Side-chain swaps in a nanobody designed against ribosomal protein uL22

The target was the bacterial large ribosomal subunit protein uL22: MEVSATAKYVRMSPQRGRAIARELPGLEINQAMATLAFMPNRAAAEIAKVVKSAAANAEHNYALDRDALRIQSVVVNDGPALRRFRAKSRGRVGMYVKRSGHITVTVEDGMT

The starting nanobody, numbered sequentially along its chain, was: EVQLVESGGGLVQAGGSLRLSCVASGITLRNRQLAWYRQPPGNERDWVATIHKSRTAYADSVKGRFTVSRDNAKNTLYLQMNSLEPEDTATYYCWDLKTRIWGQGTLVTVSS

The two are predicted to dock like this:
């Protein structure tokens, strides 16, 4: 059985999120959380929150054993981007982009 | 050898009730994650219900009509099925997470 959680409009780099997401399938929940905790970036922290939510959904809504859950997939899609302006040196103004993403984590039990 | 043996299936009229049993040998069912699945004719297996420790969960299509329970003294998993509908026609299987063993199944046919 598969159980999902989604976080939309997360302030993070979707490209970095996808790079992290490739590392997670097949890991047990505790392994995935430990892996993400060692990554000092916003995308890893946000993905960890969604992993925790998916595991909680599985445990509380489907009576699954959290210790038996594994990551089936992590999908990160691009969200809206905001263009922002900041002061640079010598009185100049630079443009930068605030990116967002949508994170979907699917966990599974060992049914197969 | 670990075995799960389902019984209690049969032909029943719509609106009727059946109780399925799954007797285990070679393992003790206490506190295990156990599930009922069903396979309608010509379709894949669908999740019906899960029990883990004292928690239970049900597919939306069976909530309020089906009840999963466990009798630790008899080492038996039960599925009480009430208000049966023709759509409940399937072969019903019990499943144990830890051993990943399926029973052989018991056929339930619900006629209009």
């Amino acid at each position: 059985m598969e159980v999902s959680a989604t976080a939309k409009y997360v302030r993070m780099s979707p490209q970095r999120g996808r790079a992290i997401a490739r590392e997670l399938p097949g890991l047990e929940i505790n392994q995935a959380m430990a892996t993400l905790a060692f990554m000092p970036n916003r995308a890893a922290a946000e993905i960890a929150k969604v992993v925790k939510s998916a595991a909680a959904n599985a445990e509380h809504n489907y009576a699954l054993d959290r210790d038996a859950l594994r990551i089936q997939s992590v999908v990160v899609n691009d969200g809206p981007a905001l263009r922002r302006f900041r002061a640079k040196s010598r009185g100049r103004v630079g443009m930068y982009v605030k990116r967002s993403g949508h994170i979907t984590v699917t966990v599974e039990d060992g049914m197969t | 050898e670990v075995q799960l043996v389902e019984s209690g299936g049969g032909l029943v009229q719509a609106g009727g009730s059946l109780r399925l049993s799954c007797v285990a040998s070679g393992i003790t069912l206490r506190n295990r994650q156990l599930a009922w699945y069903r396979q309608p004719p010509g379709n894949e297996r669908d999740w019906v219900a899960t029990i883990h420790k004292s928690r239970t969960a049900y597919a939306d299509s069976v909530k309020g009509r089906f009840t999963v329970s466990r009798d630790n003294a008899k080492n038996t998993l039960y599925l009480q099925m009430n208000s049966l509908e023709p759509e409940d026609t399937a072969t019903y299987y019990c499943w144990d997470l830890k051993t990943r063993i399926w029973g052989q199944g018991t056929l339930v046919t619900v006629s209009s």

All structures and binding outcomes came from computed predictions of the interface, not from measurement.

The first mutant was p.Gln33Gly, in CDR1. The binder's Gln33 lay against target Leu64 and hydrogen-bonded to Asp109 and the Asp65 backbone. With this swap, the starting design was predicted to be far outperformed, and the mutant became the reference, the best design so far. Gly33 made no steady contact, but binder Tyr37 bonded to Asp109 and binder Thr50 to the Tyr62 backbone, while contacts from binder Arg55 and Leu97 loosened. Removing the side chain probably let neighbouring residues settle more favourably.

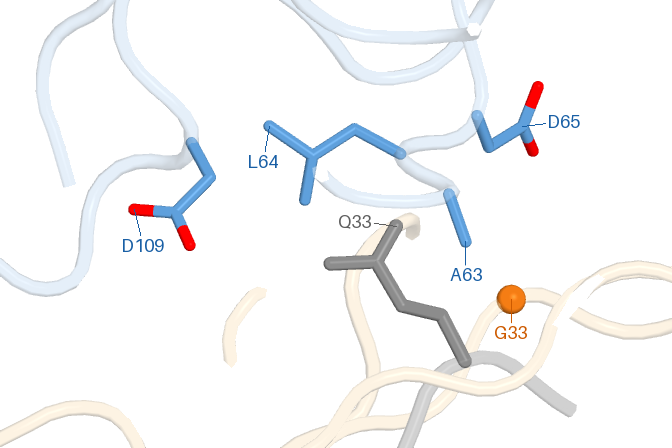
The p.Gln33Gly site with target Ala63, Leu64, Asp65 and Asp109, showing the old side chain in gray, the new in orange and the target in blue. Here and below, any dashes link polar atoms that lie close in one sampled model; a bond that most other predictions lack is treated as absent in the text.

In CDR3, p.Arg100Trp replaced an arginine that formed a salt bridge with target Glu108, bonded to the Ala68 and Glu108 backbones, and touched Gly110 and the like-charged Arg70. Binding was expected to fall far below the reference. No reliable complex emerged, perhaps because a rigid, neutral ring could not reproduce those polar interactions.

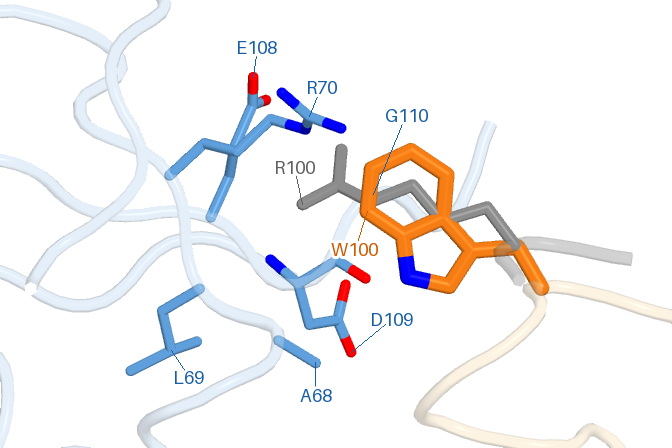
The p.Arg100Trp site with target Ala68, Arg70, Glu108 and Gly110.

The CDR2 swap p.Thr50Asp altered a residue that bonded to the target's Tyr62 backbone and rested on Ala63 and Leu64. It was expected to weaken binding greatly. The model could not place the mutant with confidence; a charge was probably costly against this nonpolar patch.

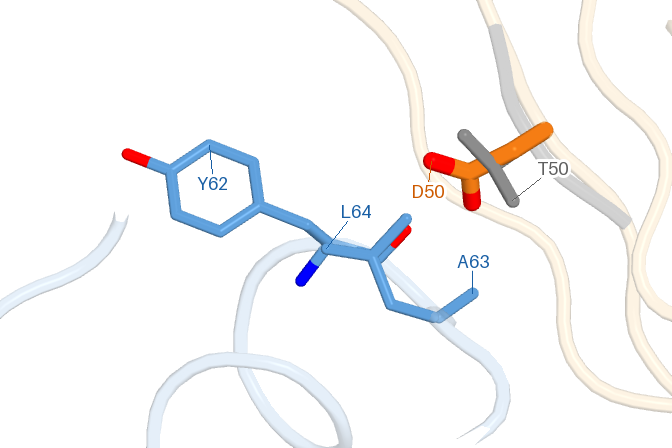
The p.Thr50Asp mutant overlaid on the reference pose, with target Tyr62, Ala63 and Leu64.

Mutant p.Arg55Met changed a CDR2 arginine that only grazed target Glu59, His60 and Ala63. The predicted call was much worse. No dependable binding position was found. Such faint contacts hardly explained this, although losing a polar tip may have mattered.

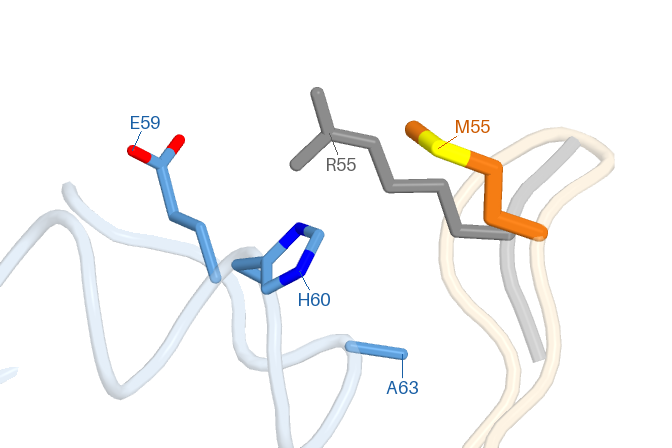
The p.Arg55Met mutant overlaid on the reference pose, with target Glu59, His60 and Ala63.

With p.Ile51Pro, CDR2 lost an isoleucine in marginal contact with target Ala63. Introducing proline was predicted to lower binding sharply. The docking became uncertain, possibly because proline distorted the strand carrying binder Thr50 and His52.

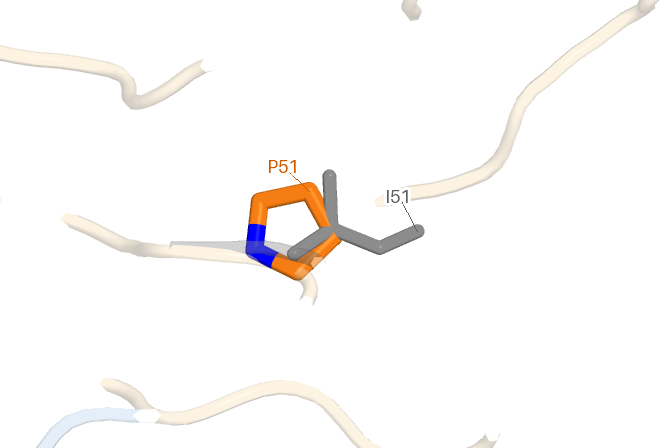
The p.Ile51Pro mutant overlaid on the reference pose, with no target residue near enough to draw.

The swap p.Arg55Ala shortened the arginine that skimmed target Glu59, His60 and Ala63. It left a far weaker binder in the prediction. As with methionine, no trustworthy complex formed, suggesting that lost polarity mattered more than size.

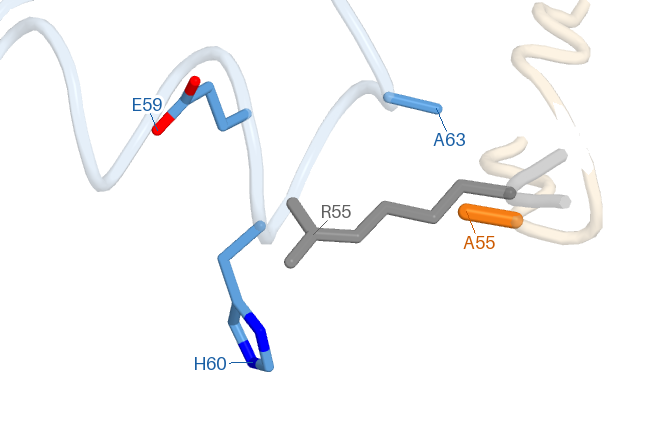
The p.Arg55Ala site with target Glu59, His60 and Ala63.

In CDR2, p.His52Glu replaced a histidine resting on target Asp65. The reference was predicted to remain much the better binder. The mutant had no convincing placement, plausibly because glutamate would face another negative charge.

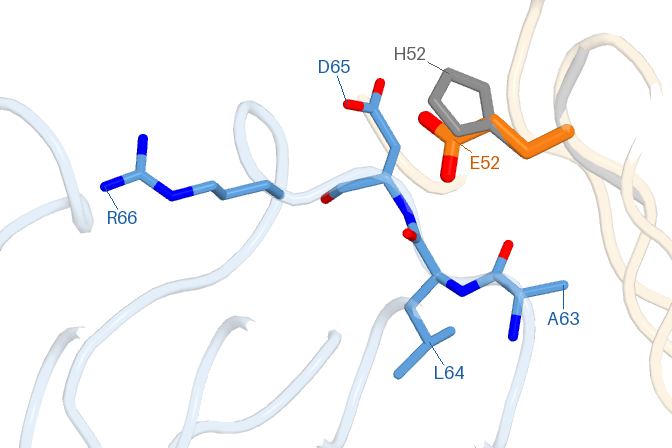
The p.His52Glu mutant overlaid on the reference pose, with target Ala63, Leu64, Asp65 and Arg66.

Mutant p.Ala57Trp enlarged a CDR2 alanine lying against target Tyr62 and Ala63. Binding was expected to decrease steeply relative to the reference. The complex could not be modelled reliably; the close approach probably left no room for an indole ring.

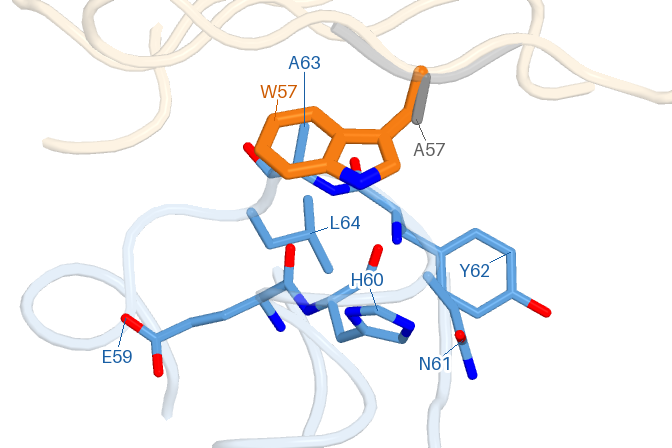
The p.Ala57Trp mutant overlaid on the reference pose, with target Glu59 through Leu64.

The CDR3 swap p.Leu97Gln replaced a leucine that touched target Leu64. It was expected to improve binding and became the reference. Gln97 kept that contact, reached Asp65 and Ala68, and hydrogen-bonded to the Asp65 backbone, although binder Arg100 lost its bond to the Glu108 backbone. The amide probably helped by pairing with exposed backbone, which leucine's side chain could not do.

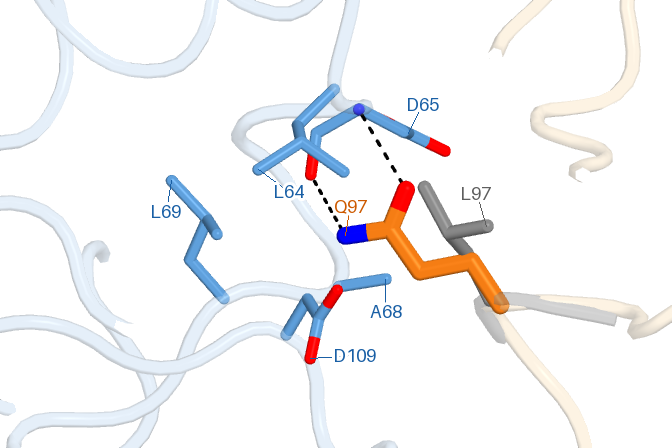
The p.Leu97Gln site with target Leu64, Asp65, Ala68 and Asp109.

Also in CDR3, p.Trp95Ile replaced a tryptophan spanning target Asp109, Gly110 and Met111. The predicted call was better, and the swap was carried forward. Ile95 touched only Met111, and binder Tyr37 lost its bond to Asp109. However, binder Gln97 and Arg100 gained bonds to the Ala63 and Asp109 backbones, respectively, and binder His52 reached Leu64. The smaller side chain may have let the surrounding residues fit more closely.

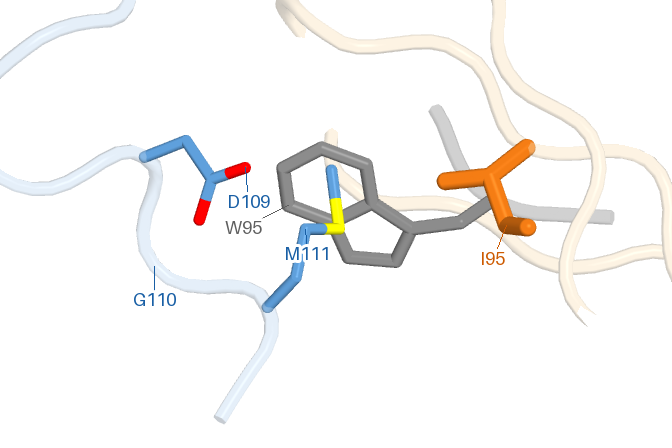
The p.Trp95Ile site with target Asp109, Gly110 and Met111.

Mutant p.Arg100Lys changed an arginine that now bonded to the target's Ala68 and Asp109 backbones and touched Gly110 and Met111, near Arg70. Introducing lysine was predicted to leave binding essentially intact, and the reference stood. Lys100 retained the backbone bonds and the Gly110 contact, suggesting that either long, positively charged donor could serve.

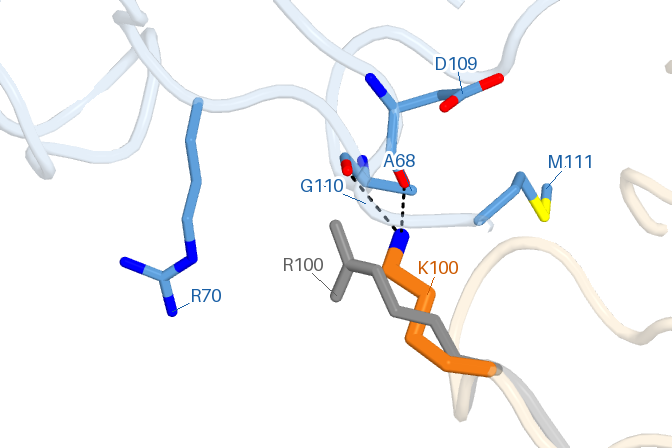
The p.Arg100Lys site with target Ala68, Arg70, Asp109, Gly110 and Met111.

The swap p.Gln97Glu put an acid in place of the amide that bonded to the target's Ala63 and Asp65 backbones and touched Leu64. It left a weaker predicted binder. Glu97 kept the Asp65 bond and Leu64 contact but lost the Ala63 bond and sat near Asp109. Charge repulsion and the missing amide donor were the likely causes.

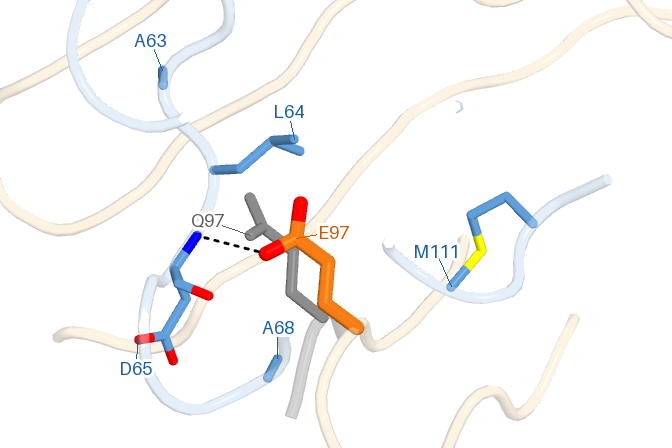
The p.Gln97Glu site with target Ala63, Leu64, Asp65 and Ala68.

With p.Arg55Asn, the binder exchanged an arginine that by now bonded to target His60 and lay against His60 and Ala63. The reference was predicted to be roughly matched, and was retained. Asn55 touched only Ala63, so neither the charge nor the His60 bond seemed essential. Polarity may have sufficed, although methionine and alanine had been tested in an earlier reference.

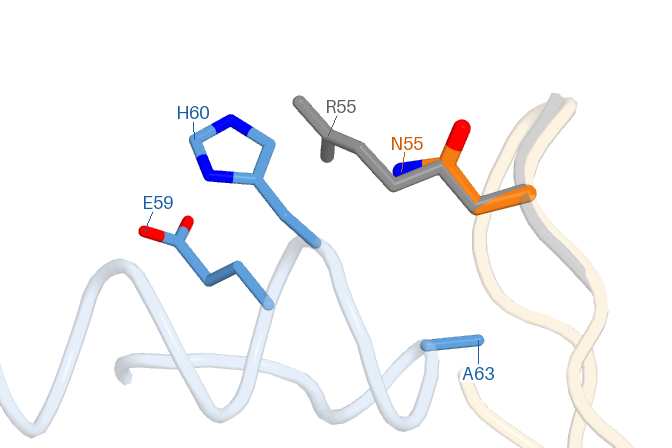
The p.Arg55Asn site with target Glu59, His60 and Ala63.

In CDR2, p.Thr56Gln replaced a threonine that brushed target Ala63. Binding was expected to stay about level, and the swap was not kept. Gln56 remained just as peripheral, apparently offering the target nothing new.

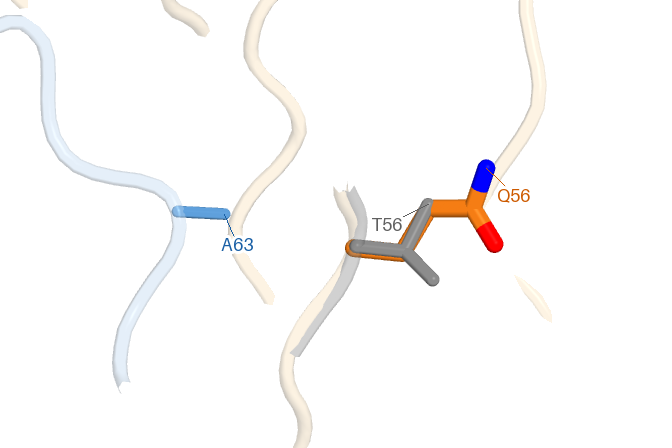
The p.Thr56Gln site with target Ala63.

Mutant p.Arg100Tyr replaced the arginine bonded to the target's Ala68 and Asp109 backbones. It was expected to weaken binding. Tyr100 lay along Asp109, Gly110 and Met111 and bonded to the Gly110 backbone, but lost the original bonds. Taken with tryptophan and lysine, this suggested that a flexible cation suited the site better than an aromatic ring.

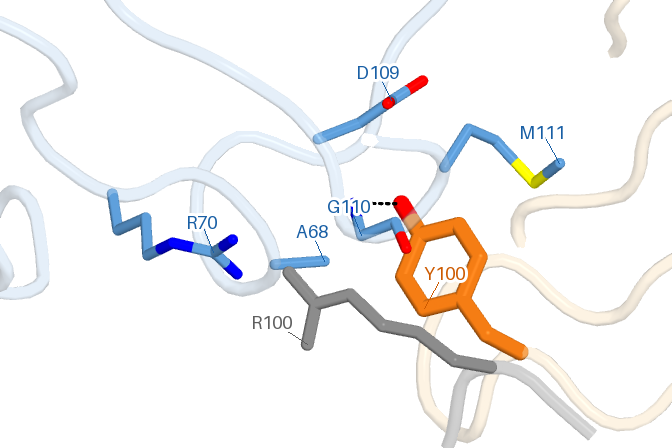
The p.Arg100Tyr site with target Ala68, Arg70, Asp109, Gly110 and Met111.

The CDR3 swap p.Lys98Ile changed a lysine in only slight contact with target Ala68. The predicted call was no real difference, leaving the reference unchanged. Ile98 rested against Asp67 and Ala68, but added contact at this polar edge seemed to contribute little.

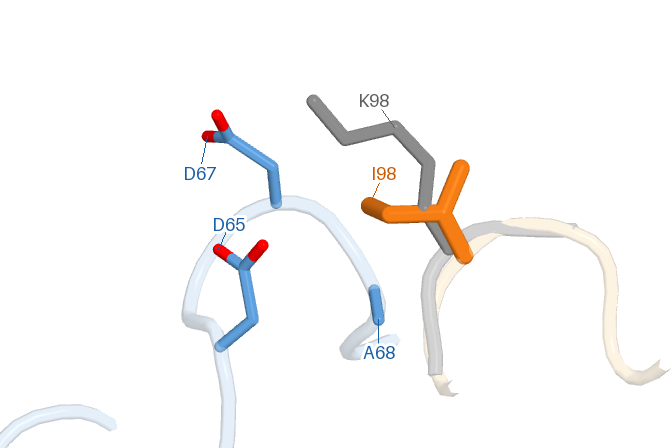
The p.Lys98Ile site with target Asp65, Asp67 and Ala68.

With p.Arg55Trp, an aromatic ring replaced the arginine that bonded to target His60 and touched Ala63. Introducing it was predicted to lower binding greatly. Trp55 covered Glu59, His60 and Ala63 without the hydrogen bond. Since asparagine also lacked that bond, the likelier cause was a largely nonpolar group at a site that preferred a polar one.

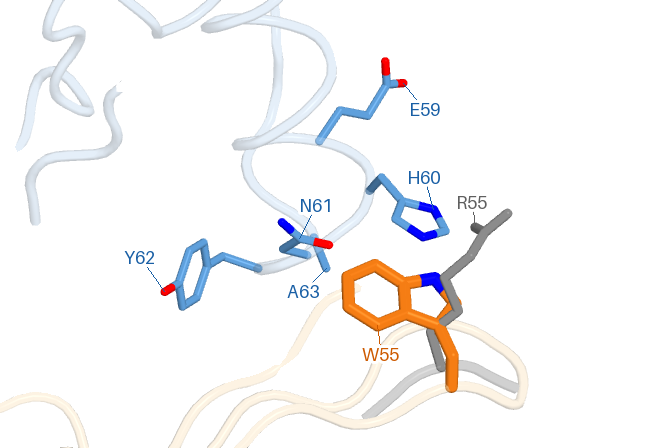
The p.Arg55Trp site with target Glu59 through Ala63, the reference binder overlaid on the mutant's pose.

Mutant p.Thr50Ile replaced the threonine that bonded to the target's Tyr62 backbone and touched Ala63. It left a much weaker predicted binder, with no credible docking arrangement. Isoleucine kept the branching but was larger and, like aspartate, lacked the hydroxyl, so the site probably needed a small, neutral hydrogen-bonding group.

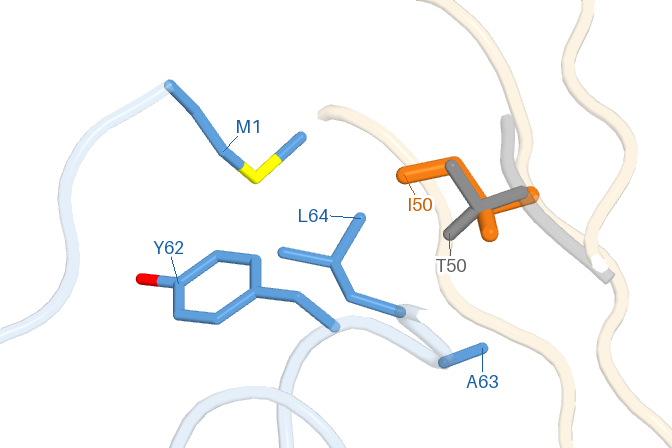
The p.Thr50Ile mutant overlaid on the reference pose, with target Met1, Tyr62, Ala63 and Leu64.

The best design overall was p.Gln33Gly+p.Trp95Ile+p.Leu97Gln, which had a confidently modelled interface and was predicted to bind far better than the start: EVQLVESGGGLVQAGGSLRLSCVASGITLRNRGLAWYRQPPGNERDWVATIHKSRTAYADSVKGRFTVSRDNAKNTLYLQMNSLEPEDTATYYCIDQKTRIWGQGTLVTVSS

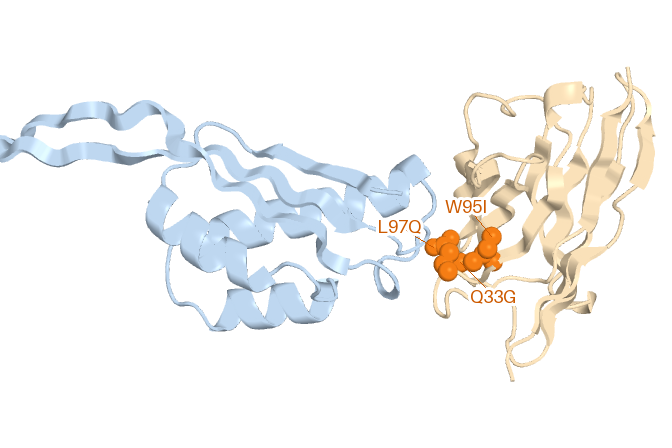
The whole final complex, with the target in pale blue, the binder in pale orange and side chains differing from the start as orange spheres.

Overall, the predictions favoured a binder that hydrogen-bonded to the target's backbone from Tyr62 to Ala68 and at Asp109. Those bonds came from the small hydroxyl side chain of binder Thr50, the neutral amide of Gln97, and arginine or lysine at position 100. Binder Ile95, Tyr37 and Trp102 surrounded target Met111, and binder Trp47 covered Met1 and Tyr62, although these three framework aromatics were never varied. The models preferred less bulk at positions 33 and 95, a small residue at 57, histidine over glutamate at 52 and a polar side chain at 55, while the swaps at 56 and 98 made little difference. They disfavoured acids at 50, 52 and 97, isoleucine at 50, proline at 51, alanine or methionine at 55, and aromatic rings at 55, 57 and 100.